# Reading an Antibody Interface Through Its Swaps

The target is a putative restriction endonuclease domain-containing protein from Herpetosiphon.

Target sequence: MPTQRLIDLEHFLQADFQHAELVQGVVQPVSPVQLQHSLIVTKLLVSLSLWNQTQTQPGLVGTELGFILGPNTLRAADVFFINSNQLGQQQSGDRYWQGAPSLAVEVISPNERAIDVEEKINDYLAANLQLMWIIYPRLGSVHQIEPTQPRRILGLNDCLEHARILPQFVVPIRELLS

Starting antibody Fv, numbered sequentially along each chain: VH: QVQLQESGPGLVAPSQSLSITCTVSGFSLTSYEVNWVRQPPGKGLEWLGMINTNGITTYNSALKSRLSISKDNSKSQVFLKMNSLHTDDTARYYCARLTDIGFDYWGQGTTLTVSS VL: DIVLTQSPASLSASVGETVTITCRASGNIVNYLAWYQQKQGKSPQLLVYYASNLADGVPSRFSGSGSGTQYSLKINSLQPEDFGSYYCQHIYDELLTFGGGTKLEIK

Predicted structure:
């Protein structure tokens, strides 16, 4: 029988687990990604980074940063954007970010279960995430998730965009997934 | 073009073992999971188990003591083995490709008859 | 294990009629529900995914709906090629169970 050990956030940070998340006290390893996943992350990261440089007050764009979403929960996002208005409150974070970003993006791998994806979404929403994109490369679709809004399902003929969180940012989904 | 094709022995005696091969083309077993489903004559679909892209298997709880699924990525083949066959195992056996939406491609199925 | 209860088990209808098939899950499956059509002697084919999205090439007279534990497949204006068996399936967790099926017969 597999044994699940519960650890708190402080222990997780001290142990310096590599390529892992903490999900309600349980350490969950993260497998290496496949080529398509890596290419999609790269394309989106480049597009967001270039867009961010055009903003009057640029925020932070990156990949694989850990976010502390609850007392014993740390999740990594494939791509993230942190708005400049969040920067002044966290200057001692030389490891992980406290709270949710403005945008979190997940690119779904073949072995991920729907129940695990939904749990991750709920963890981000409980930490007041404002925008999340769940990219399903094999479907050719993206689920757009916002608080208090019905989930939107975007297809290959749609674009990734959000006027309030990402003003003037536009990426055609077909090009992103190609 | 995505295709899956099952091949098996057709007729097997009770208490013996079954081996069915699913040969796939048009996709890689490192990118998509393959599942096994059976359908007894005149009855509904019963999920048997799966093997994911990393080779990890999950089985129908009622049958797991008798089932084994494996694959050979380089040959594009997935294998279903079932031990201790019973006449109730008579069915059409399918392999199907799992995606984020469900089983989007199915083989034509191969019929197994378990009879003495 | 999540159990899918599909009803009715069989249904007779005439060409041009509208029919509805229901699928009830024993737990919340968060719209991770698919519908399949199986014609006599053929392999199943995907009709609907994520509860309400039509698979490629599926006529618009088919529609899926529902959420949580209650889901439906509706077929408007039945055509001769729509007769056969229909199955719901969830892909929410590791055990990908099917509903018991609905046989749709011509009246």
């Amino acid at each position: 029988m597999p044994t699940q050990r519960l650890i708190d956030l402080e222990h997780f940070l001290q142990a310096d687990f590599q390529h892992a998340e903490l999900v309600q006290g349980v350490v969950q390893p993260v497998s290496p990604v496949q080529l398509q996943h890596s290419l999609i992350v790269t394309k989106l990261l480049v597009s967001l980074s270039l867009w961010n440089q055009t903003q009057t007050q640029p925020g932070l764009v990156g990949t694989e940063l850990g976010f502390i979403l609850g007392p014993n929960t740390l999740r990594a996002a494939d791509v993230f954007f942190i708005n400049s208005n969040q920067l002044g409150q966290q200057q001692s974070g030389d490891r992980y970010w406290q709270g949710a970003p403005s945008l979190a993006v997940e690119v779904i791998s073949p072995n991920e279960r729907a129940i695990d994806v939904e749990e991750k979404i709920n963890d981000y929403l409980a930490a007041n995430l404002q925008l999340m994109w769940i990219i399903y490369p094999r479907l050719g679709s993206v689920h757009q998730i916002e608080p208090t809004q019905p989930r939107r399902i975007l297809g290959l003929n749609d674009c990734l965009e959000h006027a309030r969180i990402l003003p003037q940012f536009v990426v055609p989904i077909r090009e992103l997934l190609s | 073009q995505v295709q899956l094709q099952e091949s098996g022995p057709g007729l097997v005696a009770p208490s013996q073992s079954l081996s069915i091969t699913c040969t796939v083309s048009g996709f890689s077993l490192t990118s998509y999971e393959v599942n096994w489903v059976r359908q007894p004559p005149g009855k509904g679909l019963e999920w048997l188990g799966m093997i994911n892209t990393n080779g990890i298997t999950t089985y129908n709880s009622a049958l797991k003591s008798r089932l084994s699924i494996s694959k050979d990525n380089s040959k594009s083949q997935v294998f279903l083995k079932m031990n201790s066959l019973h006449t109730d195992d008579t069915a059409r056996y399918y392999c199907a490709r799992l995606t984020d939406i469900g089983f989007d491609y199915w083989g034509q199925g191969t019929t197994l008859t378990v009879s003495s | 294990d999540i159990v899918l209860t599909q009803s009715p088990a069989s249904l007779s209808a005439s060409v041009g009629e509208t029919v509805t098939i229901t699928c009830r899950a024993s737990g919340n499956i968060v719209n991770y529900l698919a519908w399949y059509q199986q014609k006599q002697g053929k392999s199943p084919q995907l009709l609907v995914y994520y509860a309400s999205n039509l698979a490629d090439g599926v006529p618009s007279r088919f529609s899926g709906s529902g959420s949580g534990t209650q889901y439906s497949l509706k077929i408007n204006s039945l055509q001769p090629e729509d007769f056969g068996s229909y199955y719901c399936q969830h892909i929410y967790d590791e055990l990908l169970t099917f509903g018991g099926g609905t046989k749709l017969e011509i009246k």

Every structure and outcome here is a computed prediction, with nothing measured in a lab.

## The CDR3 loops and their neighbours

What happens with VL Tyr49Asn and VL Tyr92Leu? The first tyrosine rests against target Leu139, while the second covers target Ala114 and Ile115, pairing backbones with the latter. Predicted binding is reduced, so the starting design remains the parent sequence. The leucine keeps that packing and hydrogen-bonds to both backbones, but the asparagine makes no lasting contact. Losing an aromatic ring beside target Leu139 may contribute.

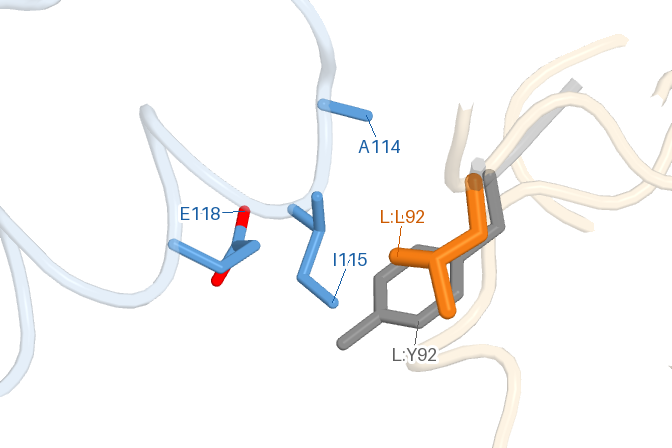
VL Tyr92Leu beside target Ala114, Ile115 and Glu118, with the old side chain gray, the new one orange and target residues blue. These views use one predicted model apiece and draw its polar contacts as dashes; a bond that most other predictions lack is treated as absent in the text.

What about VH Thr58Phe, away from the target, with VH Asp100Glu, whose aspartate salt-bridges target Arg138 and touches Tyr136 and Leu139? This mutant ranks better and becomes the parent sequence. The glutamate keeps the same partners, the phenylalanine finds none, and VH Glu33 gains a salt bridge to target Arg113. A longer acid may reach its partner more comfortably, though neither swap is tested alone.

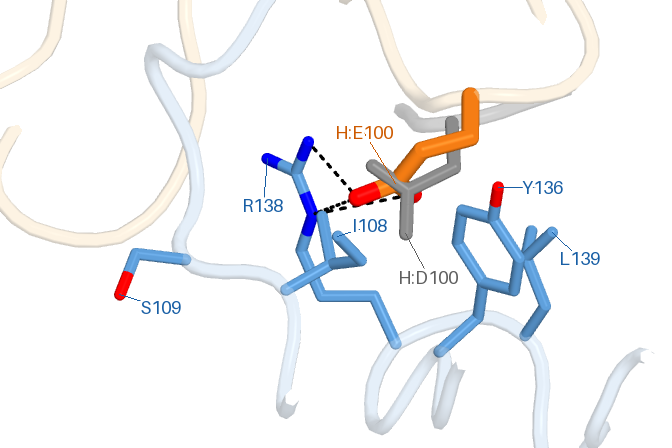
VH Asp100Glu with target Ile108, Ser109, Tyr136, Arg138 and Leu139.

How does VH Leu98Ile fare with VL Tyr92His? The leucine only grazes target Arg113 and Arg138, whereas the tyrosine holds target Ala114 and Ile115. The pair is predicted to impair binding severely. No reliable bound structure emerges, so contacts cannot explain the loss.

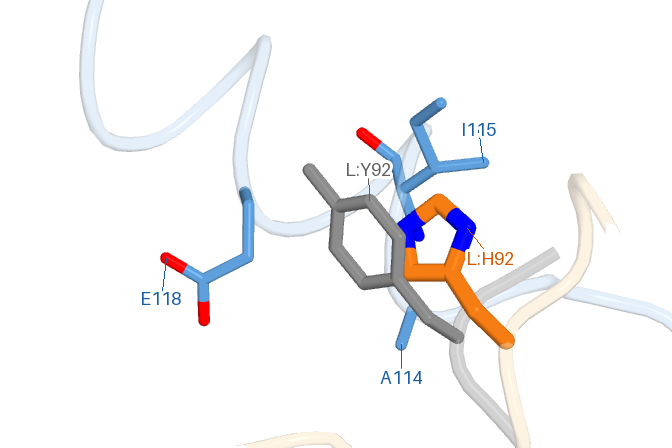
VL Tyr92His laid onto the parent's pose, near target Ala114, Ile115 and Glu118.

VH Asn54 brushes target Asn111, and VH Thr99 brushes target Arg138 and Leu139. What follows from VH Asn54Asp and VH Thr99Ile? Predicted binding is improved, and both swaps carry forward. The aspartate hydrogen-bonds to target Asn111, and the isoleucine settles against target Arg138 and Leu139. A stronger acceptor and a larger hydrophobic surface plausibly tighten two loose spots.

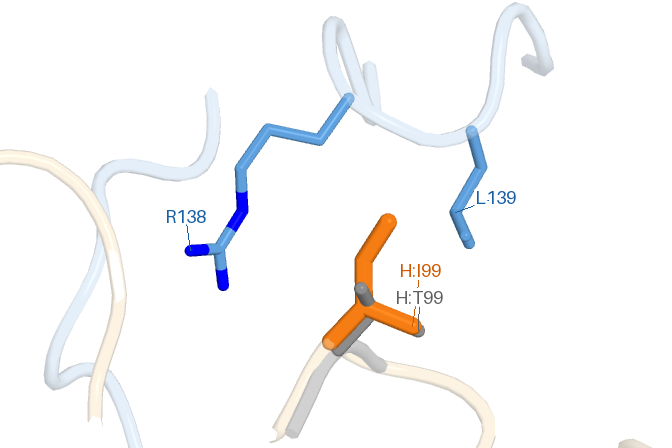
VH Thr99Ile beside target Arg138 and Leu139.

Suppose VH Asp54Asn reverts that hydrogen-bonding residue, while VL Tyr92Phe alters the ring lying on target Ala114, Ile115 and Glu118. What changes? Predicted binding is essentially unchanged, and the parent sequence stays. The bond to target Asn111 and the ring's contact with Glu118 fade, but phenylalanine keeps the other contacts. Neither the aspartate's charge nor this hydroxyl seems essential.

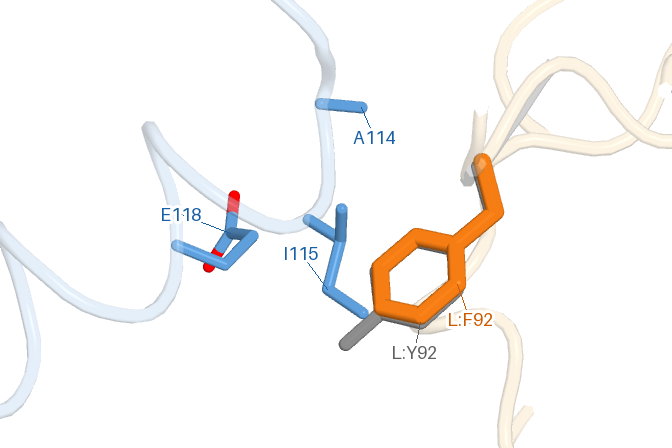
VL Tyr92Phe with target Ala114, Ile115 and Glu118.

## Where CDR1 and CDR3 meet the target

What do VH Ile99Lys and VL Tyr32Phe do together? The isoleucine lies against target Arg138 and Leu139; the tyrosine touches target Ala114 and hydrogen-bonds to Glu118. This mutant ranks far worse and cannot be placed on the target with confidence. A positive charge beside an arginine and a missing hydrogen-bond donor are both plausible causes.

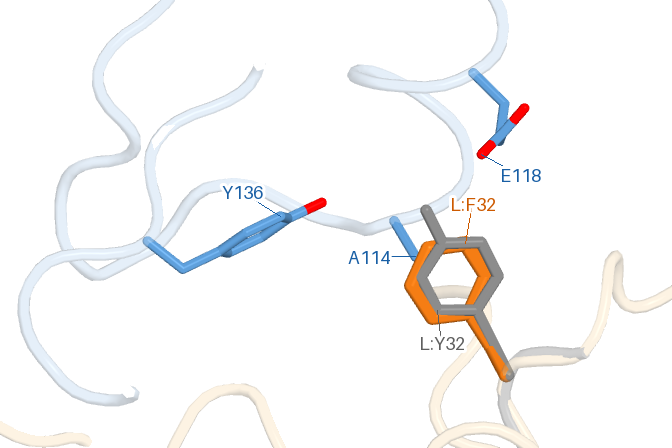
VL Tyr32Phe laid onto the parent's pose, near target Ala114, Glu118 and Tyr136.

And VH Thr30Ile with VL Ile91Leu, where the threonine's backbone bonds to target Gln34 and the isoleucine skims target Ala114? The mutant ranks about the same and is not kept. Both contacts persist, which makes sense for a backbone bond and a glancing touch that ask little of the side chain.

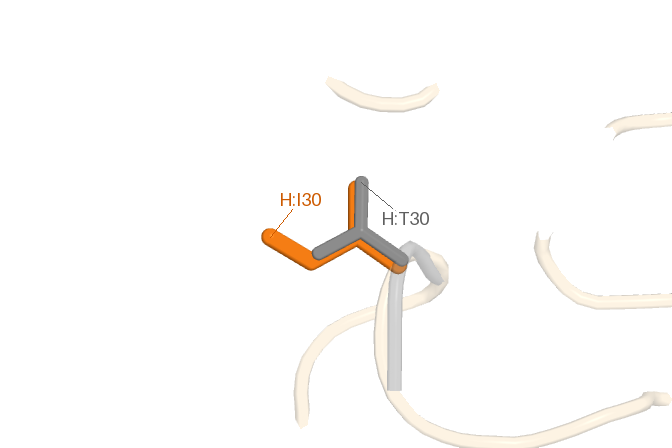
VH Thr30Ile, with no target residue close enough to be drawn.

VH Tyr32 leans on target Arg138, and VL Tyr92 on target Ala114, Ile115 and Glu118. Where do VH Tyr32Phe and VL Tyr92Ser lead? They are expected to reduce affinity sharply. There is no dependable pose to inspect. Serine gives up far more packing surface than phenylalanine does, but the effects cannot be separated.

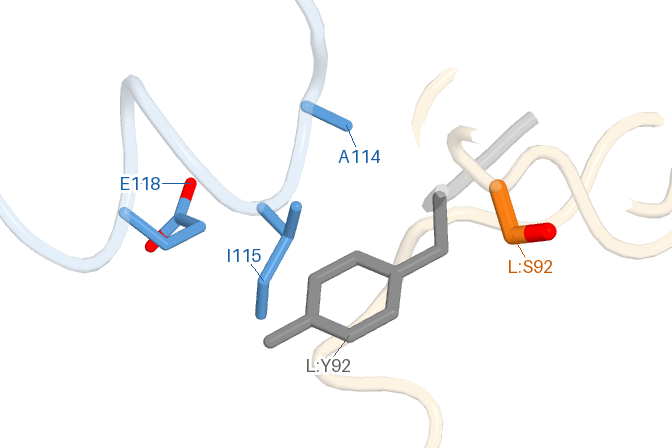
VL Tyr92Ser beside target Ala114, Ile115 and Glu118.

What if VH Ser31Ala accompanies VH Glu100Arg? The serine's backbone bonds to target Arg138, and the glutamate salt-bridges that arginine while touching target Ile108, Tyr136 and Leu139. Predicted binding is greatly reduced. Alanine preserves the backbone bond, but the new arginine loses the salt bridge and contacts target Ile108 and Glu112. Reversing the charge beside target Arg138 is the likely problem.

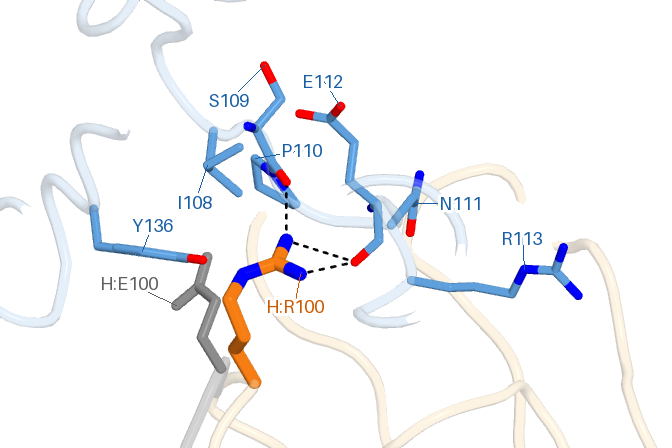
VH Glu100Arg among target Ile108, Ser109, Pro110, Asn111, Glu112, Arg113 and Tyr136.

VH Ile101 sits against target Leu139, while VL Leu95 has no stable partner on the target. How do VH Ile101Gly and VL Leu95Ile compare? They are predicted to boost binding, giving a new parent sequence. Glycine hardly reaches target Leu139, but VL Tyr49 now packs there. VL Tyr32 gains a hydrogen bond to target Tyr136, and VL Tyr50 one to target Arg151. Removing bulk may let these tyrosines settle closer.

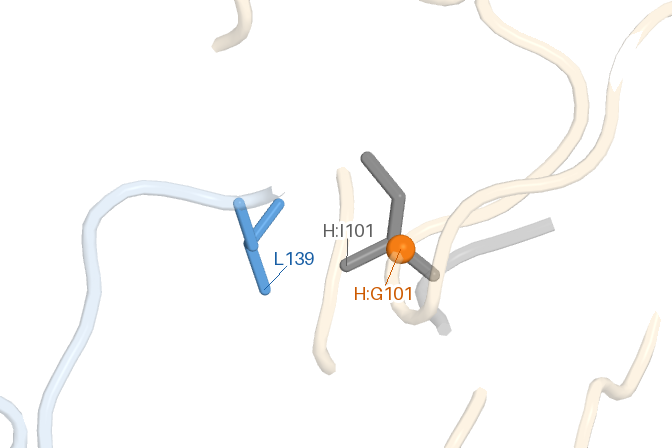
VH Ile101Gly beside target Leu139.

## Around target Asn111, Arg113 and Arg138

What comes of VH Glu33Tyr with VL Tyr50Ser? The glutamate salt-bridges target Arg138 and bonds to the Asn111 backbone; the VL tyrosine covers target His143 and Ile153 and bonds to Arg151. The mutant ranks much worse. The new tyrosine engages target Pro110 and Asn111, while VH Asn52 and VH Thr53 lose contacts there, and the serine merely grazes target Leu139. Two anchors have probably gone at once.

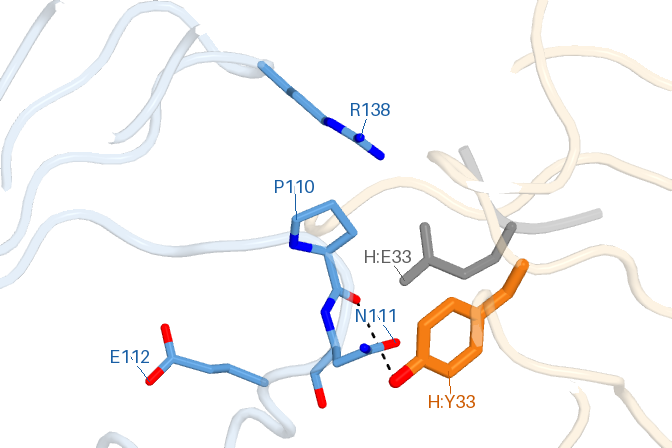
VH Glu33Tyr with target Pro110, Asn111, Glu112 and Arg138.

How does VL Tyr92Leu behave alongside VL Asp93Arg? The tyrosine holds target Ala114 and Ile115, and the aspartate lies at the fringe of target Arg113 and Ile115. These swaps are predicted to diminish binding strongly. Leucine retains the tyrosine's contacts. The new arginine touches target Ile115 but sits close to Arg113, suggesting repulsion between like charges.

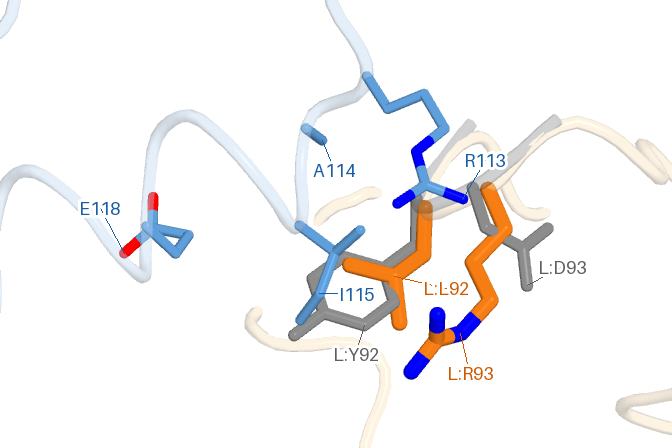
VL Tyr92Leu and VL Asp93Arg near target Arg113, Ala114, Ile115 and Glu118.

What about VH Thr53Ser and VL Tyr92Gly, given that the threonine touches and hydrogen-bonds to target Asn111 and the tyrosine covers target Ala114 and Ile115? Predicted binding falls steeply, and the pose is too uncertain to show why. Both swaps remove packing surface, and glycine may also loosen a loop that pairs with the target's backbone.

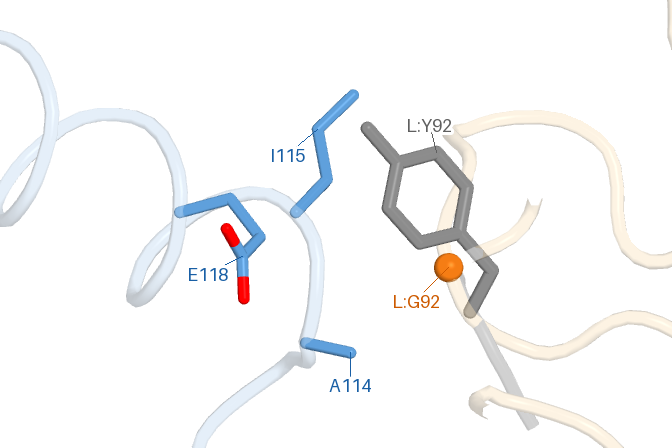
VL Tyr92Gly beside target Ala114, Ile115 and Glu118.

VH Ile99 contacts target Arg138 and Leu139, and VL Asn53 just reaches target Ile153. What is the effect of VH Ile99Trp and VL Asn53Phe? The mutant ranks worse. Tryptophan keeps both partners and bonds to the target Arg138 backbone, and phenylalanine presses against target Ile153. These gains do not explain the result, though VH Glu100 losing touch with target Ile108 could reflect crowding.

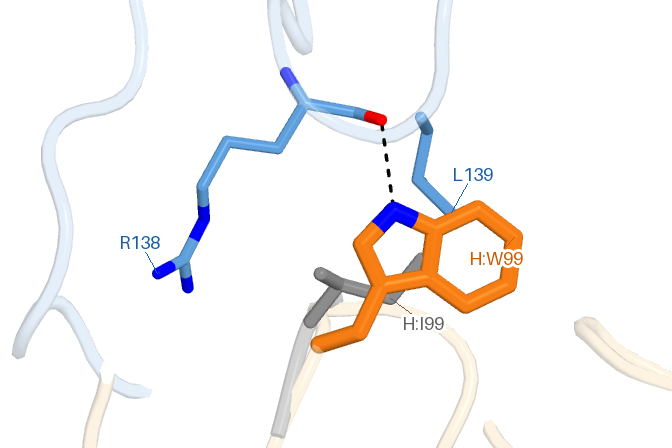
VH Ile99Trp with target Arg138 and Leu139.

How do VH Ser31Thr and VH Glu33Lys fare? Both original residues engage target Arg138, the serine through its backbone and the glutamate through its charge. The pair is expected to reduce affinity greatly. Threonine keeps the backbone bond, while lysine contacts target Pro110 and Asn111, and VH Asp54 loses its hydrogen bond. The missing salt bridge is probably the main cost.

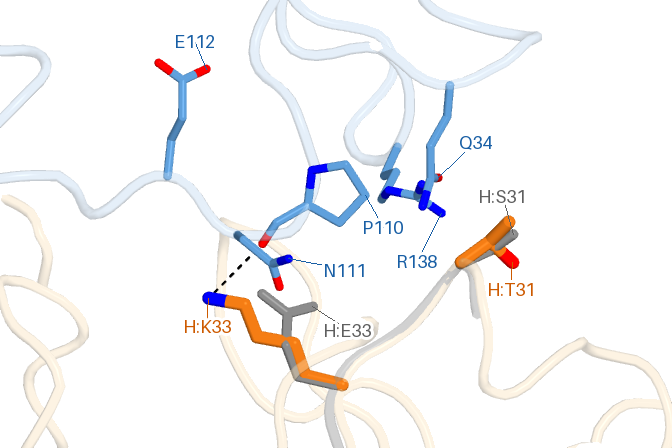
VH Glu33Lys and VH Ser31Thr among target Gln34, Pro110, Asn111, Glu112 and Arg138.

What happens with VH Glu33Asp and VL Tyr32Phe? The glutamate links target Arg138 and Asn111, and the tyrosine hydrogen-bonds to target Glu118 and Tyr136. This mutant ranks far worse. The antibody shifts: aspartate pairs with target Arg113 instead, VH Ser31 and VH Tyr32 let go of target Arg138, and phenylalanine touches target Ala114, Tyr136 and His143 without hydrogen bonds. The acid's reach, the hydroxyl or both may hold the original pose.

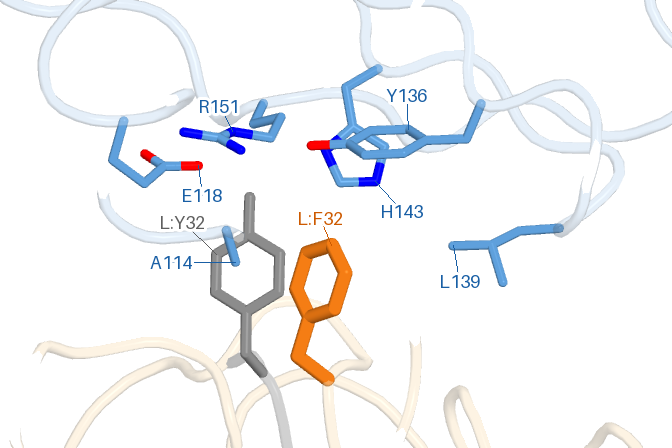
VL Tyr32Phe with target Ala114, Glu118, Tyr136, Leu139, His143 and Arg151.

## The whole interface

The best design carries VH Asn54Asp, Thr58Phe, Thr99Ile, Asp100Glu and Ile101Gly, plus VL Leu95Ile. It ranks far better than the start, and its interface is predicted with confidence.

Its sequence: VH: QVQLQESGPGLVAPSQSLSITCTVSGFSLTSYEVNWVRQPPGKGLEWLGMINTDGITFYNSALKSRLSISKDNSKSQVFLKMNSLHTDDTARYYCARLIEGGFDYWGQGTTLTVSS VL: DIVLTQSPASLSASVGETVTITCRASGNIVNYLAWYQQKQGKSPQLLVYYASNLADGVPSRFSGSGSGTQYSLKINSLQPEDFGSYYCQHIYDEILTFGGGTKLEIK

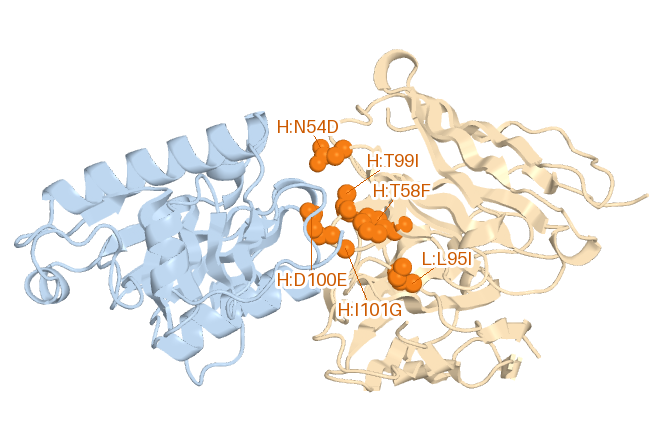
The final complex, with the target pale blue, the binder pale orange and side chains that differ from the start as orange spheres.

So what does this target want? Because the swaps come in pairs, preferences at single positions are inferences. The predictions favor glutamates at VH 33 and VH 100 around target Arg138, a medium-sized hydrophobic side chain at VH 99 against target Leu139, and little bulk at VH 101. Polar residues at VH 52 to 54 suit target Asn111.

On VL, they favor a hydrogen-bonding tyrosine at 32 for target Glu118 and Tyr136, tyrosines at 49 and 50 over target Leu139, His143 and Ile153, and tyrosine or phenylalanine at 92 against target Ala114 and Ile115. They disfavor positive charges at VH 33, 99 and 100 or VL 93, a shorter acid or an aromatic ring at VH 33, great bulk at VH 99, and small or polar replacements at VL 92.